The target is human FERM and PDZ domain-containing protein 2 (FRMPD2).

Target sequence: RDLCVVLLNGQHLEVKCDVESTVGAVFNAVTSFANLEELTYFGLAYMKSKEFFFLDSETRLCKIAPEGWREQPQKTSMNTFTLFLRIKFFVSHYGLLQHSLTRHQFYLQLRKDILEERLYCNEEILLQLGVLALQAEFGNYPKEQVESKPYFHVEDYIPASLIERMTALRVQVEVSEMHRLSSALWGEDAELKFLRVTQQLPEYGVLVHQVFSEKRRPEEEMALGICAKGVIVYEVKNNSRIAMLRFQWRETGKISTYQKKFTITSSVTGKKHTFVTDSAKTSKYLLDLCSAQHGFNAQMG

Starting nanobody, numbered sequentially along the chain: EVQLLESGGGLVQPGGSLRLSCAASGFTFSSYGMSWVRQAPGKGPEWVSGIDTEGGSTYYARSVKGRFTISRDNSKNTLYLQMNSLRAEDTAVYYCARGGSMTYYFKEGWFDPRGQGTLVTVSS

Co-folded model of the target and the binder:
Amino acid sequence: RDLCVVLLNGQHLEVKCDVESTVGAVFNAVTSFANLEELTYFGLAYMKSKEFFFLDSETRLCKIAPEGWREQPQKTSMNTFTLFLRIKFFVSHYGLLQHSLTRHQFYLQLRKDILEERLYCNEEILLQLGVLALQAEFGNYPKEQVESKPYFHVEDYIPASLIERMTALRVQVEVSEMHRLSSALWGEDAELKFLRVTQQLPEYGVLVHQVFSEKRRPEEEMALGICAKGVIVYEVKNNSRIAMLRFQWRETGKISTYQKKFTITSSVTGKKHTFVTDSAKTSKYLLDLCSAQHGFNAQMG
Amino acid sequence: EVQLLESGGGLVQPGGSLRLSCAASGFTFSSYGMSWVRQAPGKGPEWVSGIDTEGGSTYYARSVKGRFTISRDNSKNTLYLQMNSLRAEDTAVYYCARGGSMTYYFKEGWFDPRGQGTLVTVSS
């Protein structure tokens, strides 16, 4: 049987596996192919409703595969099984990463999350990050004016929402001018500066998942951001999220789930904060994700 | 006053089995989901298993799934934990608790045991 694993460099890797194969077996094959050595930060995830859900290594592929994947070895659009190699645990400073290839993977995911608007920042920072990505790939501004043609596609460096607000032409002109005026920076050095900028963002390393309010109108949309430092509670309006509450792990007594409910109990106030998820499976996943992030944070501290 | 009395612990060899019991009093047992929580020496509390009010739904920590079975007898106000294929890492004091919710404890003081617990030691 075949499944597709999307790597952070955009490569689609076809992995041959048994119907009885585990996620762990695929992870080992993929990370070996990618020559990754610092594996503890990475996981395989599936995508549901534009959110990534990380899989346990013991999970059998047949349990999560799309309908018909077992019975039909030929790949079709209806039975395509796709997983994603993603970073699950984000270090507080890129200097904690021991290998340049690991730092490159962090760069690739953060760049992709910026472009796909999973990681938000203001317009000035978005343009700065676009230029840093250009410098990482091209180095200095091309001094040879062969033609007055663009040397990059704006969509590869700047998120669509900013292109819509500024227009593609204006973005191209501004990014090119900023690139021309930038000091010499190339490859890994540009990537490290990209990492330094992104690691200071409020939502750096935050894994965001949709939830709903228990206490307000049914189905009032909210989100939980789960990261190494704790949990962020967002109110969501018109594809925009606003942080309402933050719980550091040391301010958290316990987290409980029951059916679709996910409850955080503050150790500071004793107050319970309950959210509703789309399924009991999601509630358990979020608790497990919190447990994993808490354990990672203890290792970093 | 809520009282939970755990029993059935002891010394057992790896691969062995034990059955824990929890006698409940001081509340309407059938109105509450129940859990087992364990605490190894020097470690924080770890939720092990939970069960709904009627026993129709059971839940297990990944570390014990497939080896442990939670059950209850509401007519006897008693909660049970059948532990099979025991391992050294299962060594802990086992407590029962009201509430069937899967729970992660960030601080030791946030688990409030109502009984003395029952010690399970898995050793060669």

All structures and binding effects here are computed predictions, not experimental measurements.

## Trial 1: T103N/Y105F

In the binder's CDR3 loop, Thr103 hydrogen-bonds to target Ser256, and both Thr103 and Tyr105 rest against target Lys254. What does T103N/Y105F do?

Predicted affinity decreases sharply, and the binder cannot be placed reliably. Asparagine may be a poor replacement for threonine, which favors an extended backbone, but the loss of the tyrosine hydroxyl could also contribute. The starting nanobody remains the working design.

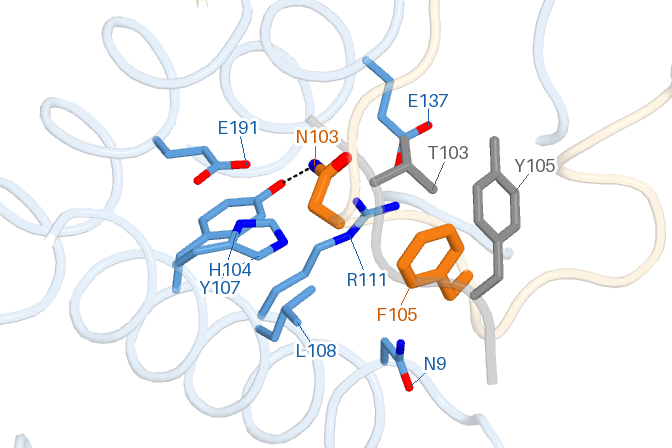
T103N/Y105F with the old binder overlaid on the new pose, showing old side chains in gray, new ones in orange and target residues, including His104, Tyr107 and Arg111, in blue. Dashes in these pictures mark polar contacts in a single prediction; the text counts only contacts that most of the models share.

## Trial 2: G100D/T103N

Binder Gly100, also in CDR3, has no consistent contact with the target, while Thr103 meets target Lys254 and Ser256. How does G100D/T103N fare?

There is a large decrease in predicted affinity, with no dependable pose, and the pair is dropped. Suspicion falls on T103N, shared with trial 1, although neither trial isolates it. Replacing a flexible glycine could also strain the loop.

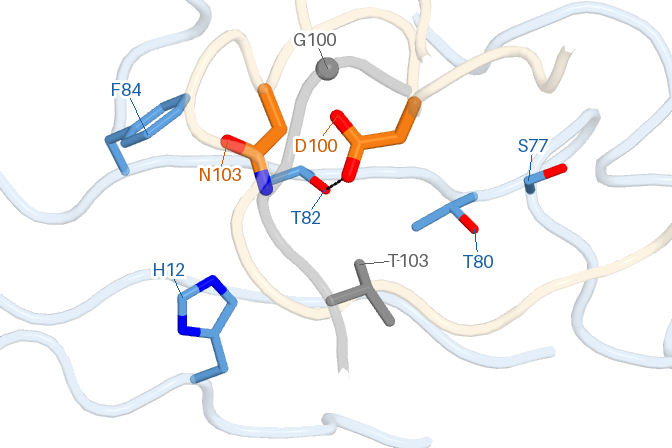
G100D/T103N overlaid in the new pose, with target His12, Thr80 and Phe84.

## Trial 3: M102E

Met102 in CDR3 lies against target Leu287 and shares a backbone hydrogen bond with target Thr257. What follows when M102E introduces a negative charge?

Predicted affinity increases slightly, and M102E enters the working design. Glu102 keeps both contacts and forms a salt bridge with target Lys284. The benefit may be limited by repulsion from nearby target Asp288, and binder Arg62 also loses its packing against target Asp56.

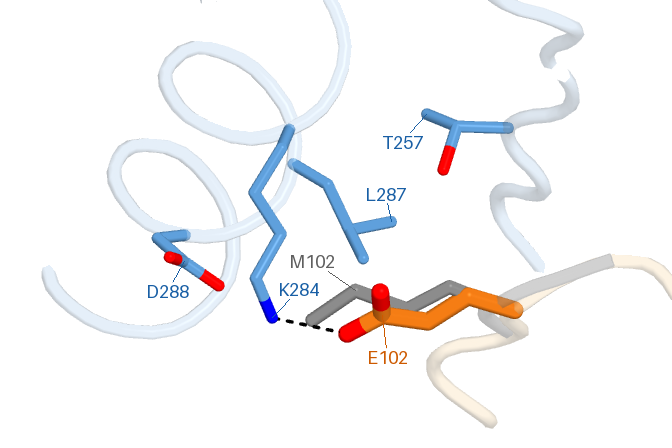
M102E with target Thr257, Lys284, Leu287 and Asp288.

## Trial 4: Y104K

The ring of binder Tyr104 sits against Leu287, Ser291 and His294 on a target helix. The residue also hydrogen-bonds to His294 and pairs its backbone with target Ile255. What is the effect of Y104K?

Predicted affinity decreases steeply, so Tyr104 stays. No trustworthy pose emerges, but a flexible, charged lysine probably cannot cover the helix as the flat ring does.

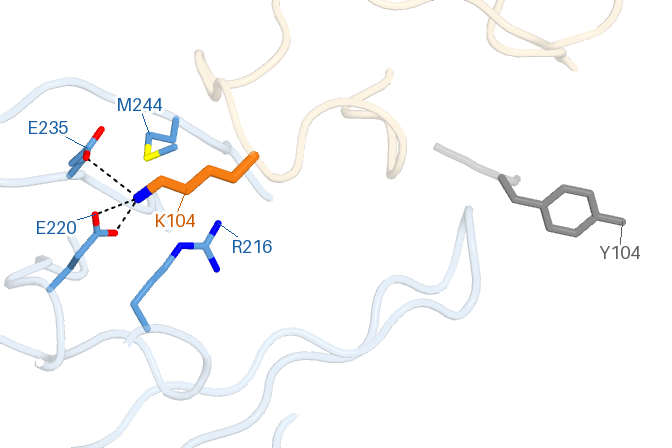
Y104K overlaid in the new pose, with target Arg216, Glu220, Glu235 and Met244.

## Trial 5: E102W

Binder Glu102 pairs with the backbone of target Thr257, touches Leu287 and forms a salt bridge to Lys284. How does E102W compare?

The result is a decrease in predicted affinity, and Glu102 is retained. Tryptophan keeps the backbone bond and still touches Lys284, but gives up the salt bridge and the Leu287 contact, which plausibly explains the decline. Among other shifts, binder Arg62 trades a salt bridge with target Asp288 for one with Glu58.

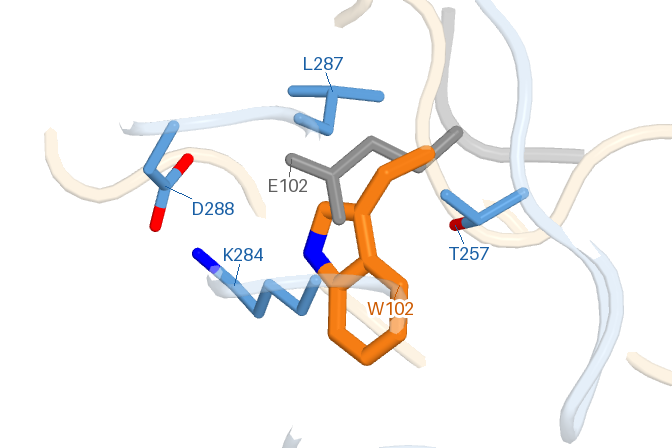
E102W with target Thr257, Lys284, Leu287 and Asp288.

## Trial 6: E102L/W110Y

Binder Glu102 holds its salt bridge to target Lys284, while Trp110, later in CDR3, covers target Gly253, Thr265, Ser266 and Ser267. What happens with E102L/W110Y?

Predicted affinity decreases, leaving the working design unchanged. Leu102 keeps the backbone bond and touches target Lys284 and Leu287, and Tyr110 exchanges target Ser266 for Lys254. The missing salt bridge is a reasonable explanation, though this trial cannot separate the two substitutions.

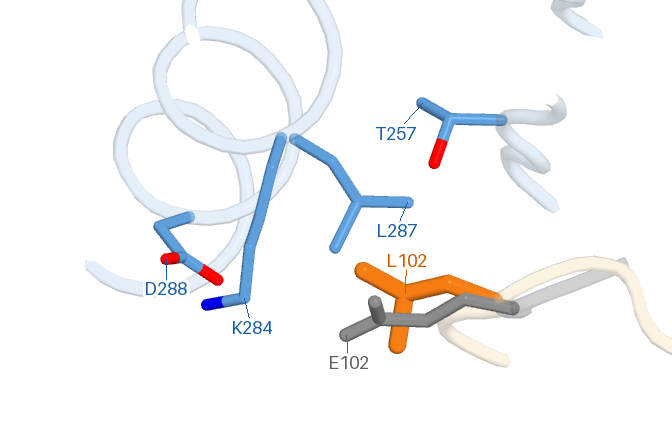
E102L with target Thr257, Lys284, Leu287 and Asp288.

## Trial 7: E102K/Y104N

Binder Glu102 and Tyr104 face the same target helix, together reaching from Lys284 to His294. Where does E102K/Y104N lead?

It brings a large decrease in predicted affinity and is set aside. With the pose uncertain, the reasons are conjecture: lysine would put a positive charge near target Lys284, and asparagine would remove the ring that covers the helix.

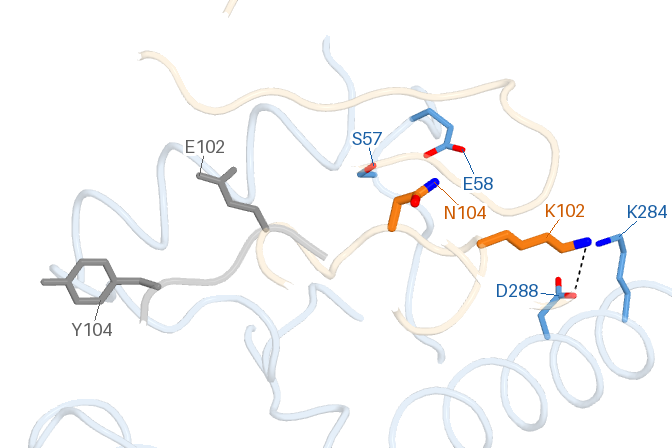
E102K/Y104N overlaid in the new pose, with target Ser57, Glu58, Lys284 and Asp288.

## Trial 8: K107Q/W110Y

Lys107 in CDR3 hydrogen-bonds to the backbone of target Arg250 and touches Arg250 and Ser267. Binder Trp110 lies over target Gly253 and Thr265 through Ser267. What does K107Q/W110Y do?

Predicted affinity increases, and both substitutions join M102E in the working design. Gln107 keeps the bond to Arg250 and adds hydrogen bonds to target Ser267 and the Thr252 backbone, while its own backbone pairs with Gly253. Tyr110 contacts target Gly253, Lys254, Thr265 and Ser267.

Glutamine's amide can both donate and accept hydrogen bonds, which may suit this polar patch. K107Q is not tested alone, however, so the gain belongs to the pair.

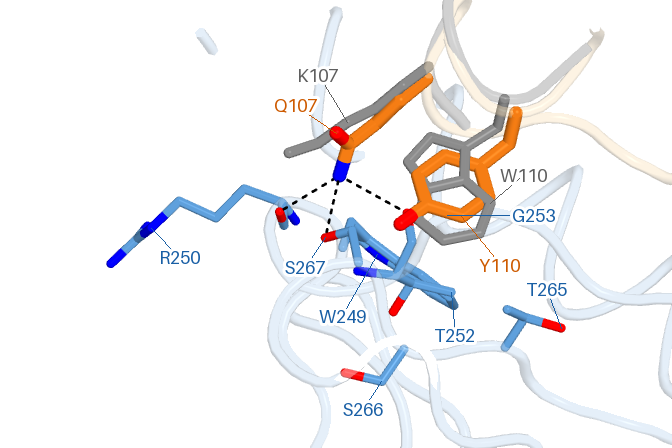
K107Q/W110Y with target Arg250, Thr252, Gly253, Thr265 and Ser267.

## Trial 9: F106M

Phe106 in CDR3 nestles among target Trp249, Thr252, Gly253, Lys254, Ile255 and His294, with a backbone hydrogen bond to Gly253. How does the design respond to F106M?

Predicted affinity decreases greatly, no clear binding arrangement is found, and the substitution is discarded. Methionine is also nonpolar, so hydrophobicity alone seems insufficient here, and its flexibility may be a liability.

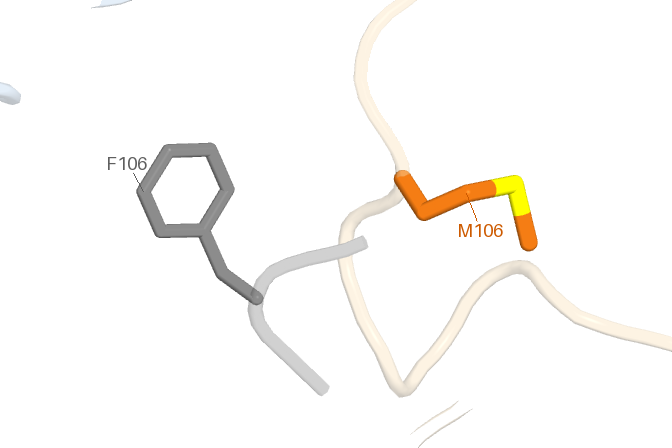
F106M overlaid in the new pose, with no target residue near enough to draw.

## Trial 10: F106Y

The same binder residue, Phe106, borders target Trp249, Ile255 and His294. What comes of adding a hydroxyl to its ring through F106Y?

A steep decrease in predicted affinity follows, and the working design stands. There is no reliable pose to inspect, but the hydroxyl may lack either room or a hydrogen-bonding partner at this site.

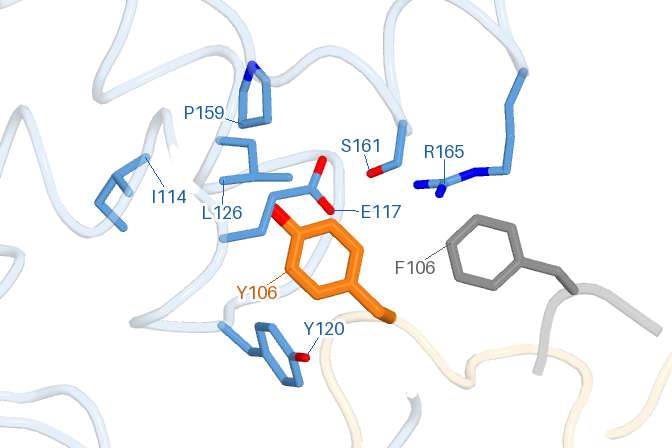
F106Y overlaid in the new pose, with target Ile114, Glu117, Tyr120 and Leu126.

## Trial 11: F106V

Binder Phe106 touches target Trp249, His294 and the stretch from Thr252 to Ile255. What happens when F106V replaces the ring with a short, branched side chain?

Predicted affinity increases, and F106V is carried forward. Val106 preserves the backbone bond and all the packing except that with target Lys254, while neighboring binder Gln107 now settles against target Thr252 and Gly253. Unlike methionine or tyrosine, valine is compact and branched at its beta carbon, which may help the loop lie extended and close to the target strand.

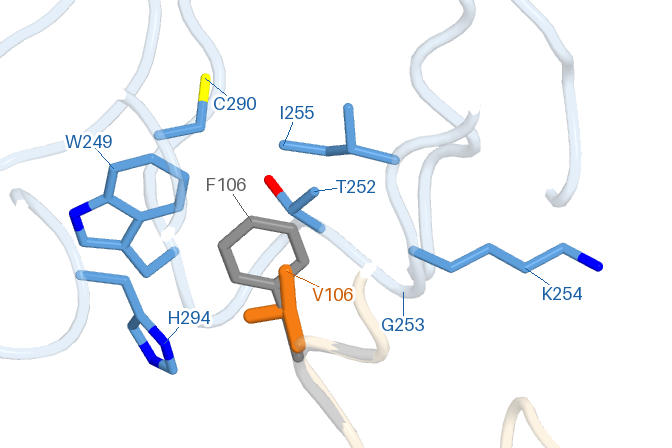
F106V with target Trp249, Thr252, Gly253, Ile255 and His294.

## Trial 12: Y59D

Tyr59, in the binder's CDR2, leans on target Tyr258. What is the effect of Y59D?

Predicted affinity is essentially unchanged, and the working design keeps Tyr59. Asp59 only grazes target Lys284. The aromatic contact may contribute little, or a weak charge attraction may offset its loss.

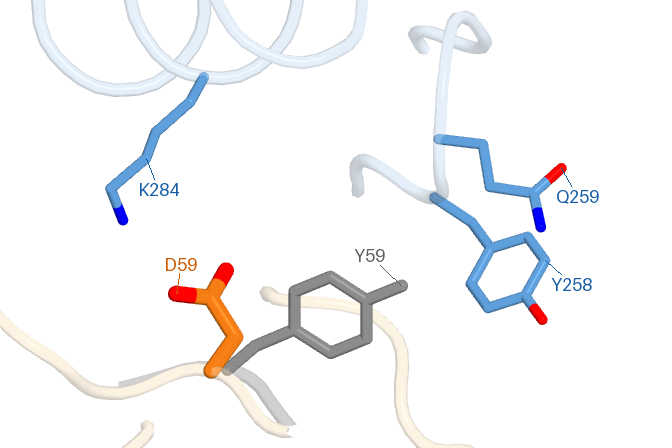
Y59D with target Tyr258, Gln259 and Lys284.

## Trial 13: E102Y

Binder Glu102 still engages target Thr257, Lys284 and Leu287. How does E102Y fare?

Predicted affinity decreases sharply, the binder's placement becomes uncertain, and Glu102 stays. Losing the salt bridge is unlikely to be the whole reason, since methionine ranks only slightly below glutamate. A bulky ring may fit poorly, although the contacts do not explain why tyrosine costs more here than tryptophan does in the earlier design.

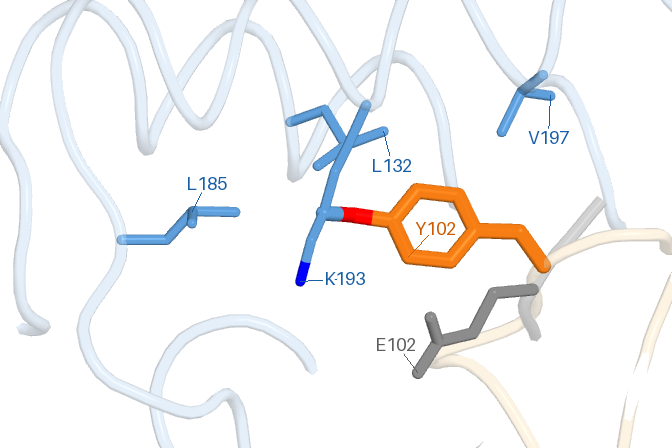
E102Y overlaid in the new pose, with target Leu132, Leu185, Lys193 and Val197.

## Trial 14: T103I/V106H

Binder Thr103 touches target Lys254 and hydrogen-bonds to Ser256, while binder Val106 sits among target Trp249, Ile255 and His294. What does T103I/V106H do?

The decrease in predicted affinity is large, no credible pose remains, and neither substitution is kept. Isoleucine lacks threonine's hydroxyl, and histidine brings a polar ring to a site that seems to prefer nonpolar groups. Either or both could be responsible.

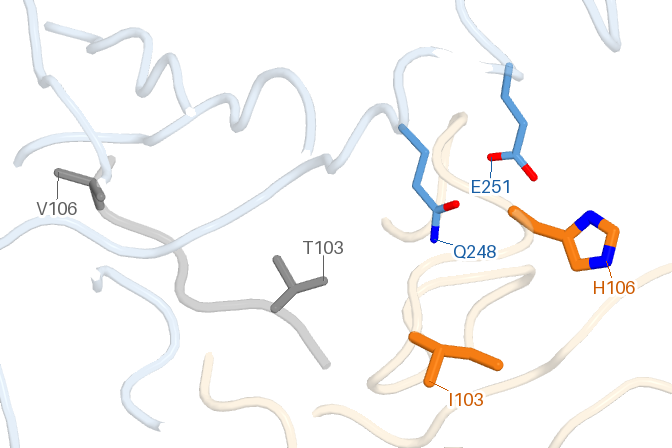
T103I/V106H overlaid in the new pose, with target Gln248 and Glu251.

## The resulting design

The best design overall carries M102E/F106V/K107Q/W110Y and shows a large increase in predicted affinity over the start, with a confidently modelled interface.

Its sequence: EVQLLESGGGLVQPGGSLRLSCAASGFTFSSYGMSWVRQAPGKGPEWVSGIDTEGGSTYYARSVKGRFTISRDNSKNTLYLQMNSLRAEDTAVYYCARGGSETYYVQEGYFDPRGQGTLVTVSS

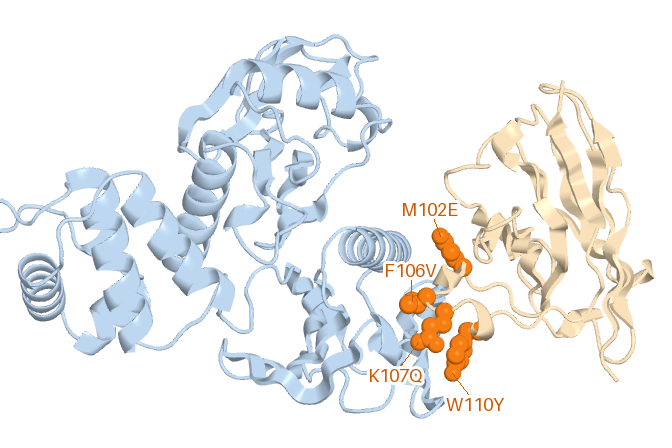
The whole complex, with the target in pale blue, the binder in pale orange and the side chains of M102E/F106V/K107Q/W110Y as orange spheres.

The predictions favor an extended CDR3 running along the target strand from Gly253 to Thr257, held by backbone hydrogen bonds from binder positions 102, 104, 106 and 107. Among the side chains facing the adjacent target helix, they prefer glutamate at 102 to pair with Lys284, though only slightly over methionine, tyrosine at 104 to cover Leu287, Ser291 and His294, and a compact, nonpolar valine at 106 beside Trp249 and Ile255.

Binder Gln107 and Tyr110 are favored together around target Gly253 and Ser267. Binder Thr103, with its hydrogen bond to target Ser256, appears worth keeping, although that evidence comes only from paired substitutions. Position 59 accepts either tyrosine or aspartate.

The predictions argue against tryptophan or tyrosine at 102, lysine in place of the ring at 104, and methionine or tyrosine at 106, however conservative those last replacements for phenylalanine may look.